The target is the anti-sigma factor antagonist from Coriobacteriaceae.

Target sequence: MDLGITKNPSPEAYTISITGEIDISNADALRSAIDLALEQPTEKVVLDFSQVSYIDSTGIGVLVGAAHHAADRERGFAVINAQPGVMRVAQLLGVAEEIGITAA

Starting minibinder sequence: SRYRRPFLLIAFAPDPDAVRRRLSKFQGRPLEAVEGERDGRPVVEFRDAETGRVYYEAEQHPDEEEGFLLEFIVYKVEEEN

Backbone model:
């Protein structure tokens, strides 16, 4: 399934809902969406991963970079509703806490 | 250290075909997965199905947890003079 991105901006939380699979072929699109959200007047960016079925290390790297980017701008960042498989990858790569990723 | 330099990505997948499929999409070419060994370790080459050009190589490792997923450490194969 191709990557789907839906944006719901607000001052308290800019929510990005992601659908499908995150891999090397589309990780840049996810990075761009997050970067654009961090340019907006919002206190935090939240990625809703409830519909994300797959991620590889390139996608995880985007999330780590996003957490760092948000911190540099004194903004919140979180990934919520992660499915078990995605959570496992973040944990195996040792960056779940750094990302701020939580399970559904 | 513990990775060949540079690796392209790490994927957790049930078999080499799942990795092949995504690398084919990324490369924009039909790839085939050719399983083999190097220095006694399982490896997979990802070759252009039409030209035989090797674009990627992966180390394949067992995953210790249930679910029967394998860890693939994928390297881009660079051309040398």
């Amino acid at each position: 399934m191709d990557l789907g991105i839906t944006k719901n901006p607000s001052p308290e939380a800019y929510t990005i809902s992601i659908t499908g699979e995150i891999d090397i072929s589309n990780a840049d699109a996810l990075r761009s969406a997050i970067d654009l959200a961090l340019e907006q007047p919002t206190e935090k960016v939240v990625l809703d991963f409830s519909q994300v079925s797959y991620i590889d290390s390139t996608g995880i790297g985007v999330l780590v970079g996003a957490a760092h980017h948000a911190a540099d701008r004194e903004r919140g960042f979180a990934v919520i509703n992660a499915q078990p498989g995605v959570m496992r990858v973040a944990q195996l790569l040792g960056v779940a806490e750094e990302i701020g990723i939580t399970a559904a | 250290s513990r990775y060949r330099r540079p690796f392209l990505l790490i994927a957790f997948a049930p078999d080499p075909d799942a990795v092949r499929r995504r690398l084919s999409k990324f490369q924009g070419r039909p790839l085939e997965a050719v399983e083999g060994e190097r220095d006694g370790r399982p490896v997979v080459e990802f070759r252009d199905a039409e030209t035989g050009r090797v674009y990627y190589e992966a180390e394949q490792h067992p995953d210790e947890e249930e679910g029967f997923l394998l860890e693939f450490i994928v390297y881009k194969v660079e051309e040398e003079n």

Every structure and outcome here is computed rather than measured, with each effect judged by comparing predicted interfaces.

## Step 1: L8F+D63A

In the starting binder, L8 on strand 1 rests against target I24, and loop residue D63 forms a salt bridge with target R88. With L8F+D63A, the modelled interface deteriorates sharply, so the starting design remains the current lead.

F8 still meets target I24, but A63 only grazes target L92, and binder E64 pairs with R88 instead. Binder L9 also loses target T58, and binder R22 loses target D23. Either the added bulk or the missing charge could be shifting the binder.

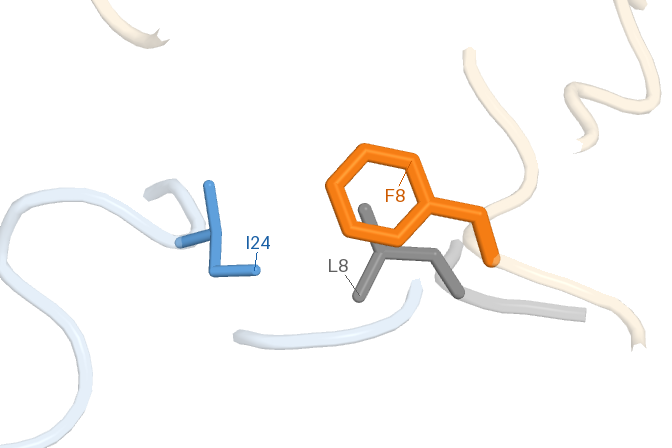
L8F is shown beside target I24, with the old side chain gray, the new one orange and the target blue. The close-ups each come from a single predicted structure, whose polar contacts are dashed; the text counts only contacts that most of the models share.

## Step 2: L8Y+I10L+F26L+E66D

Binder L8 and F26 both touch target I24, and F26 also reaches target S25. The backbone of I10 hydrogen-bonds to target S57, while E66 brushes target R88. Under L8Y+I10L+F26L+E66D, the modelled interface deteriorates severely, and the set is dropped.

The binder can no longer be placed reliably. Reshaping two side chains around target I24 may spoil the fit, though no single substitution can be blamed.

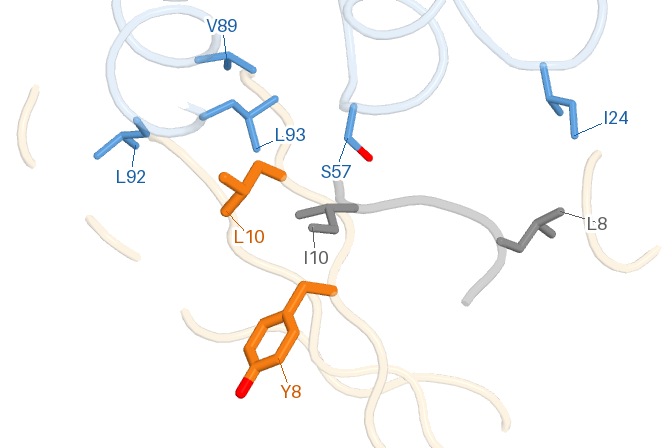
I10L and L8Y appear with target I24, S57, V89, L92 and L93.

## Step 3: P6E

P6E puts glutamate in place of a strand 1 proline that has no lasting contact with the target. The modelled interface is essentially unchanged, and the current lead stays. E6 finds no partner either, which fits the lack of effect.

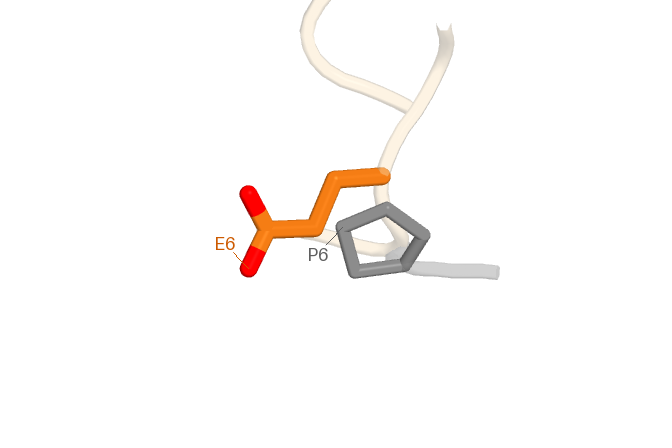
P6E is shown with the old binder overlaid on the new pose and no target residue near enough to draw.

## Step 4: I10K+F12W

I10K+F12W alters two strand 1 residues: I10, bonded through its backbone to target S57, and F12, which lies against target V89 and L92. The modelled interface deteriorates greatly, and neither is kept.

No dependable binding arrangement emerges. A charge beside this hydrophobic patch would be costly to bury, and tryptophan may be too large for it.

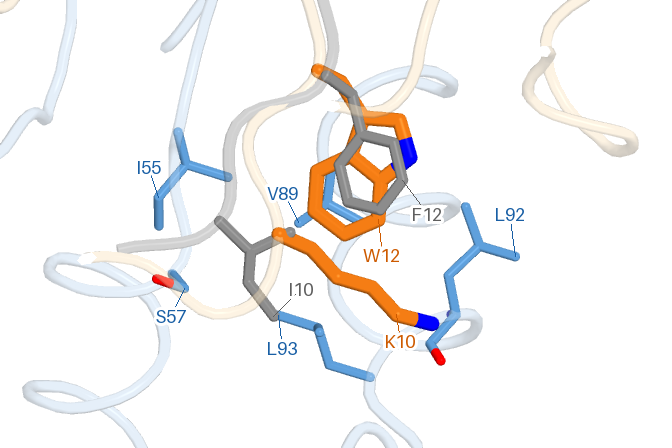
F12W and I10K are overlaid on the earlier pose near target I55, S57, V89, L92 and L93.

## Step 5: F12L+K25R

Binder F12 covers target V89 and L92, while K25 on helix 1 makes a salt bridge to target D23 and a hydrogen bond to target S25. With F12L+K25R the modelled interface improves, and this variant becomes the current lead.

L12 sits against target R88 and V89. R25 keeps the lysine's interactions and also reaches target M1. Binder E71 now pairs with target R88 and touches target L92. The smaller leucine may let the target helix settle closer, although this step cannot separate the two substitutions.

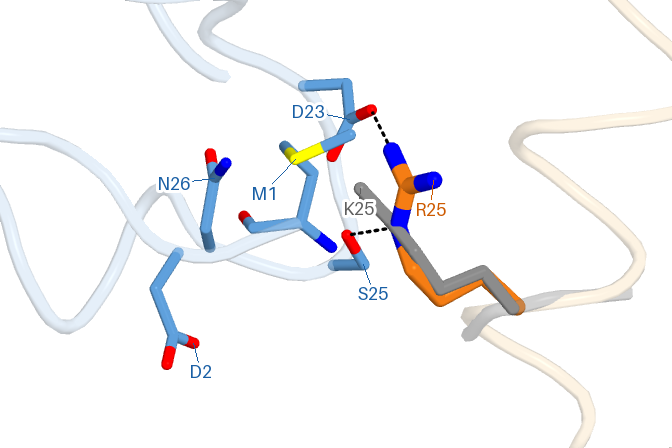
K25R is shown among target M1, D2, D23, S25 and N26.

## Step 6: A11T+R22V

Binder A11 only skims target Y54 and D56, whereas R22 on helix 1 forms salt bridges with target E21 and D23 and leans on Y54. After A11T+R22V, the modelled interface deteriorates drastically, and the pair is discarded.

The binder's position becomes uncertain. Valine has neither the reach nor the charge to span two carboxylates, making it the likelier cause, though threonine may contribute.

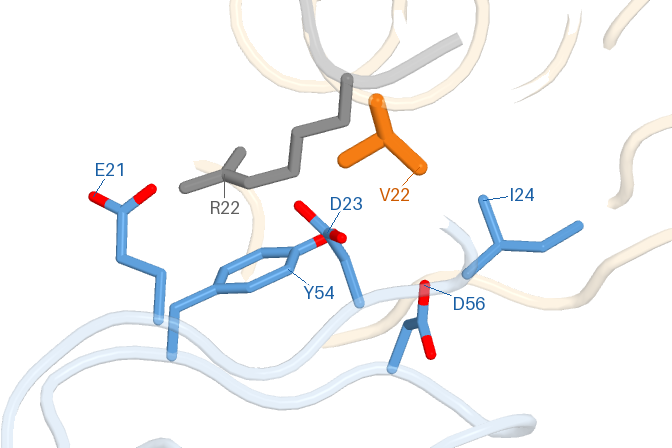
R22V is overlaid on the earlier pose with target E21, D23, I24, Y54 and D56.

## Step 7: P6E

P6E returns, now in a binder carrying L12 and R25, where the proline still has no stable target partner. The modelled interface improves, and E6 joins the current lead.

The glutamate makes no persistent contact either, so the contacts explain neither the gain nor the difference from step 3.

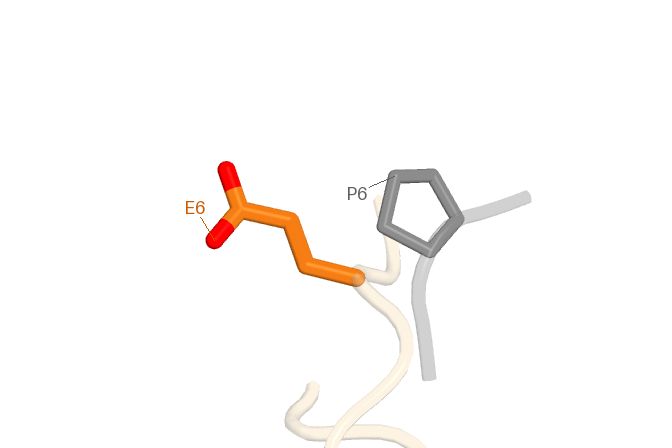
P6E appears with the old binder superposed on the new pose and no target residue in drawing range.

## Step 8: L12V+R25K

In the current lead's model, L12 touches target R88, V89 and L92, while R25 rests only on target M1. L12V+R25K makes the modelled interface deteriorate steeply and is not retained.

K25 regains its bonds to target D23 and S25, and binder R21 pairs with target E21. However, V12 falls short of target L92, and binder L9 loses target T58. Short, branched valine probably underfills the hydrophobic patch, a loss that new contacts elsewhere may not offset.

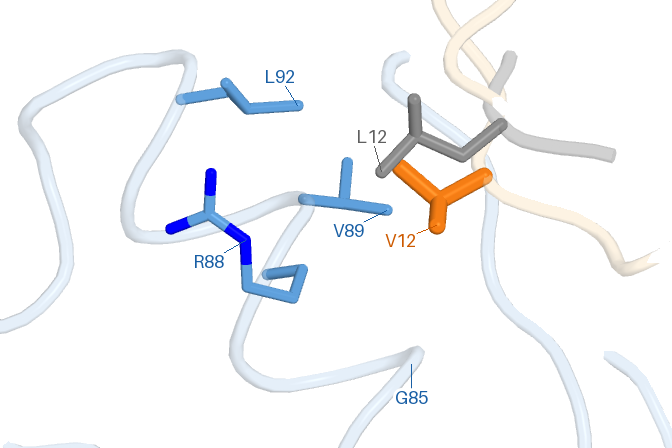
L12V is shown against target G85, R88, V89 and L92.

## Step 9: I10P

Binder I10 hydrogen-bonds through its backbone to target S57 and here also touches target L93. With I10P, the modelled interface deteriorates heavily, so isoleucine stays.

The prediction settles on no trustworthy complex. Proline lacks an amide hydrogen and distorts strands, so it probably disrupts the backbone pairing with target S57.

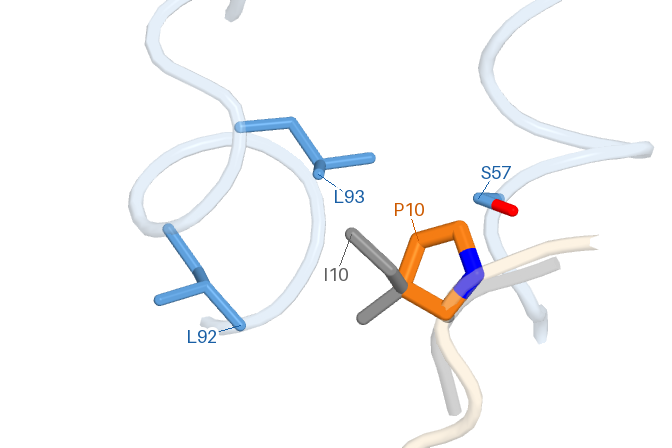
I10P is overlaid on the earlier pose beside target S57, L92 and L93.

## Step 10: G36A+Q60S

G36A+Q60S changes positions on binder strands 2 and 4, neither in regular contact with the target. The modelled interface holds steady, and the pair is not adopted. A36 and S60 also stay clear of the target, which probably accounts for the result.

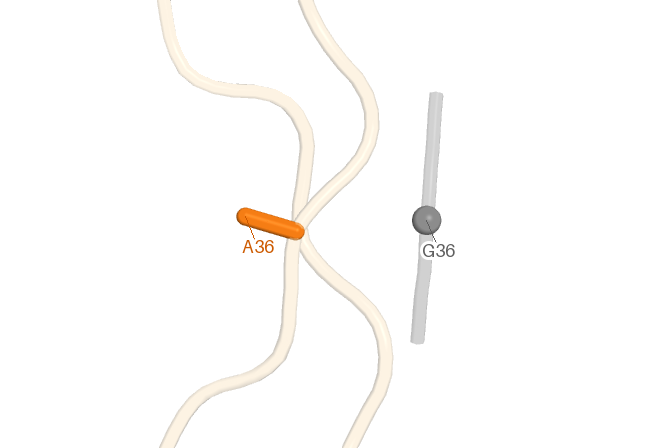
G36A is shown with no target residue close enough to include.

## Step 11: R22N+R25V

R22N+R25V removes two positive charges from helix 1, where R22 engages target E21, D23 and Y54, and R25 touches target M1. A large deterioration of the modelled interface follows, and both arginines stay.

The binder has no well-defined placement. As in step 6, a variant lacking R22 fares poorly, suggesting that the target's acidic patch needs a long, positive side chain. Neither step changes R22 alone, however.

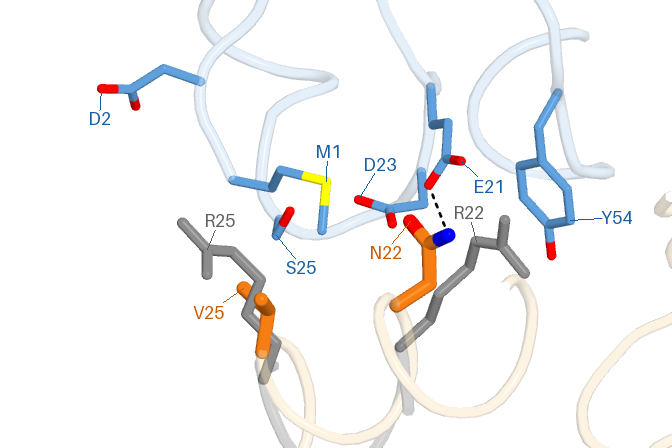
R22N and R25V are overlaid on the earlier pose with target M1, D2, E21, D23, S25 and Y54.

## Step 12: E65Y+E71F

Binder loop residue E65 lies against target R88, and E71 on strand 5 forms a salt bridge to that arginine while touching target L92. The modelled interface deteriorates markedly with E65Y+E71F, which is set aside.

Y65 still meets target R88, but F71 has no consistent partner. Binder D63 and E66 lose their hold on R88 too. Replacing two carboxylates with aromatic rings likely breaks up the acidic cluster around this arginine.

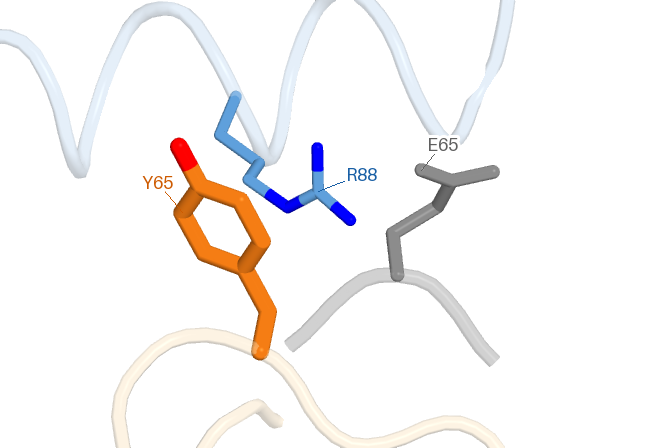
E65Y is shown by target R88, with the old binder overlaid on the new pose.

## Step 13: D63P

D63P replaces the loop aspartate that pairs with target R88. The modelled interface deteriorates strongly, and the current lead keeps D63.

P63 makes no lasting contact, and binder E66 and E71 also lose their interactions with target R88. Alanine here accompanied a similar drop in step 1, pointing to the lost charge, though proline may also reshape the loop.

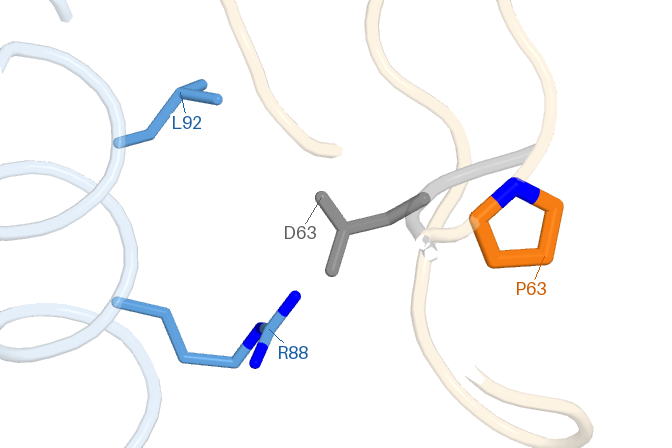
D63P appears near target R88 and L92.

## Step 14: Q60S

Q60S is now made alone, at a strand 4 position with no regular target partner. The modelled interface stays much the same, and the current lead stands. S60 remains out of contact, and a hydrogen bond that appears between binder R25 and target S25 brings no evident benefit.

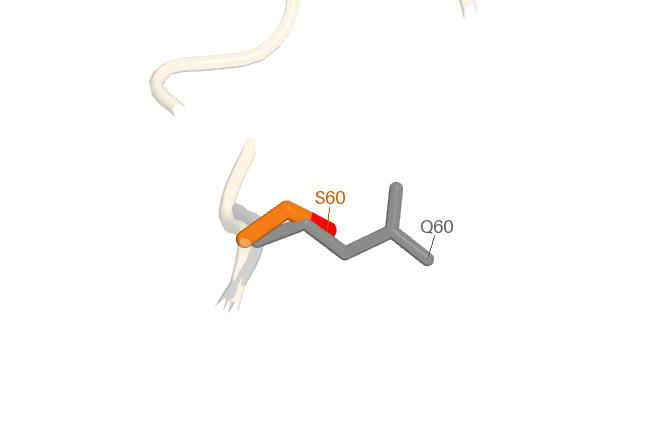
Q60S is shown with no target residue near enough to draw.

## Step 15: G36A

G36A alone adds a methyl group to a strand 2 glycine that does not engage the target. It leaves the modelled interface about level and is not taken up. A36 gains no partner, and although binder R21 forms a salt bridge with target E21, this seems to add little.

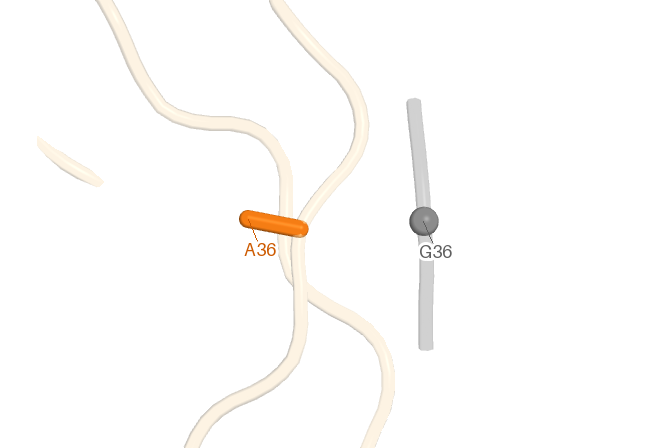
G36A appears without any target residue in drawing range.

## Step 16: R21F+R25K+D48L+E71P

Binder R21 on helix 1 and D48 on strand 3 have no persistent target contacts. R25 touches target M1, and E71 engages target R88 and L92. With R21F+R25K+D48L+E71P, the modelled interface deteriorates severely, and all four are dropped.

No reliable pose is found. Proline at 71 removes a salt bridge and could distort strand 5, but the other substitutions may share responsibility.

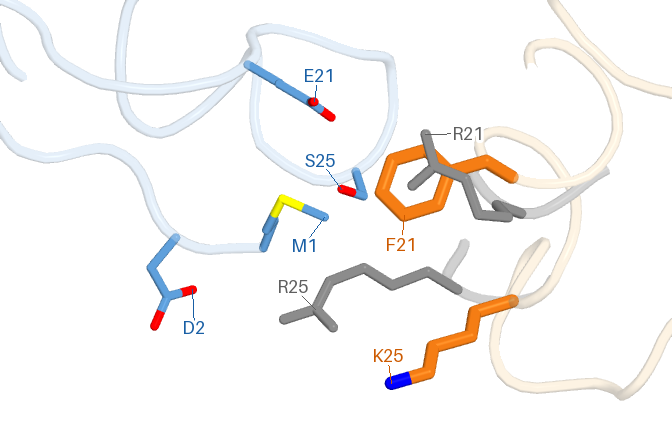
R25K and R21F are overlaid on the earlier pose near target M1, D2, E21 and S25.

## Step 17: G36A+Q60S+L69P+E78L

G36A+Q60S+L69P+E78L combines the step 10 pair with changes in a loop (L69) and on strand 5 (E78). None of these binder residues steadily touches the target. The modelled interface improves, and all four enter the current lead.

The new residues also stay off the target, but binder F68 now lies against target P84 and R88, while binder E66 leaves R88. P69 may stiffen the loop and so position its neighbor F68. That fits the earlier neutrality of G36A and Q60S, although L69P is not isolated.

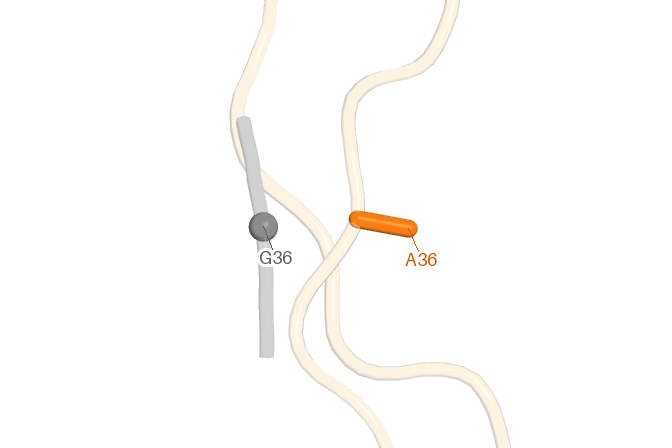
G36A is shown with the old binder overlaid on the new pose and no target residue close enough to draw.

## Step 18: L12F

L12F restores the original phenylalanine where binder L12 contacts target R88, V89 and L92. The modelled interface deteriorates, so leucine is retained.

F12 touches target V89 and L92 and adds a backbone hydrogen bond to target Y54, but misses R88. Binder F68 trades target P84 for L92, which binder E71 loses. The ring seems to displace neighboring packing, supporting a role for F12L in the gain at step 5.

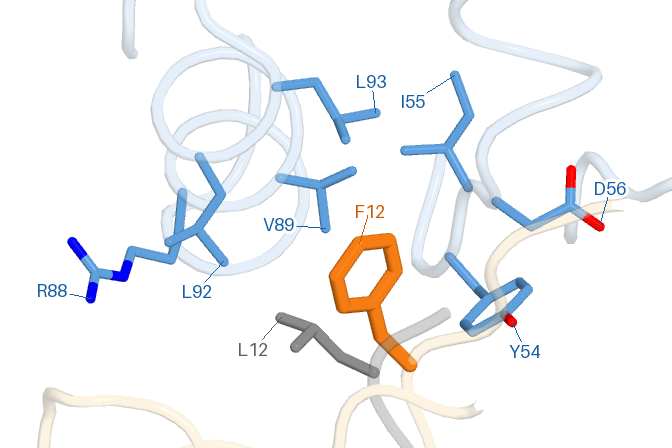
L12F is shown among target Y54, I55, D56, R88, V89, L92 and L93.

## Step 19: E65Y

E65Y alone replaces the loop glutamate resting against target R88. Here the modelled interface deteriorates, and E65 stays.

Y65 keeps that contact, but binder F68 loses target P84. The ring may disturb the loop, or the negative charge may matter even without a salt bridge. The drop is smaller than in step 12, hinting that E71F did additional harm there, though the backgrounds differ.

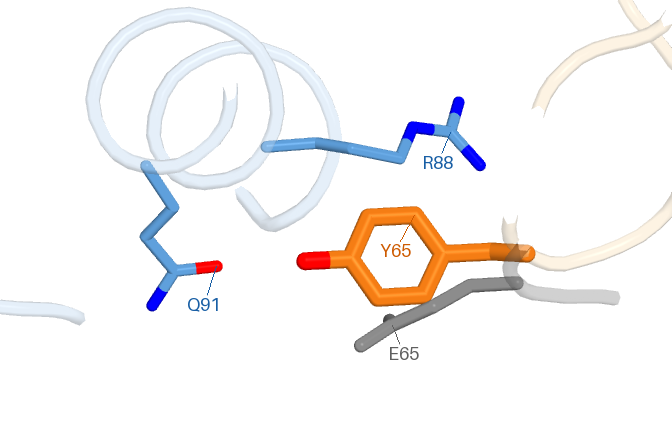
E65Y appears beside target R88 and Q91.

## The final design

The best design comes from step 17 and carries P6E+F12L+K25R+G36A+Q60S+L69P+E78L. Its modelled interface improves greatly on the starting one and is predicted with confidence.

Final sequence: SRYRREFLLIALAPDPDAVRRRLSRFQGRPLEAVEAERDGRPVVEFRDAETGRVYYEAESHPDEEEGFPLEFIVYKVLEEN

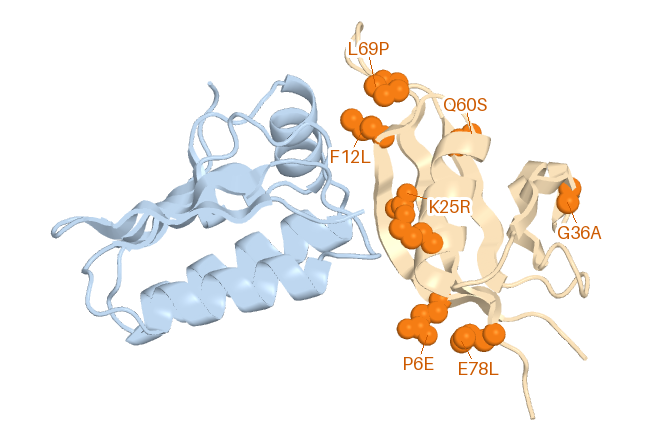
The whole final complex shows the target in pale blue, the binder in pale orange and the substituted side chains as orange spheres.

## What this target wants from a binder

The predictions favor a hydrophobic strand 1, with binder L8 and L9 against target I24 and the I10 backbone bonded to target S57. At binder position 12, facing target R88, V89 and L92, leucine does better than phenylalanine and probably valine.

They also favor complementary charges flanking this strand. On helix 1, binder R22 pairs with target E21 and D23, R25 also pairs with target D23, and F26 covers target I24 and S25. Target R88 is best surrounded by the binder's acidic D63, E65 and E71, with aromatic F68 against target P84 and R88.

The models argue against proline at binder positions 10 and 63 and tyrosine at 65. Combined substitutions also caution, less directly, against aromatics at 8, lysine at 10, and removing the charge at 22 or 71. Positions outside the interface, such as binder 6, 36 and 60, tolerate the changes tried, and substitutions away from the target sometimes improve the prediction without touching it.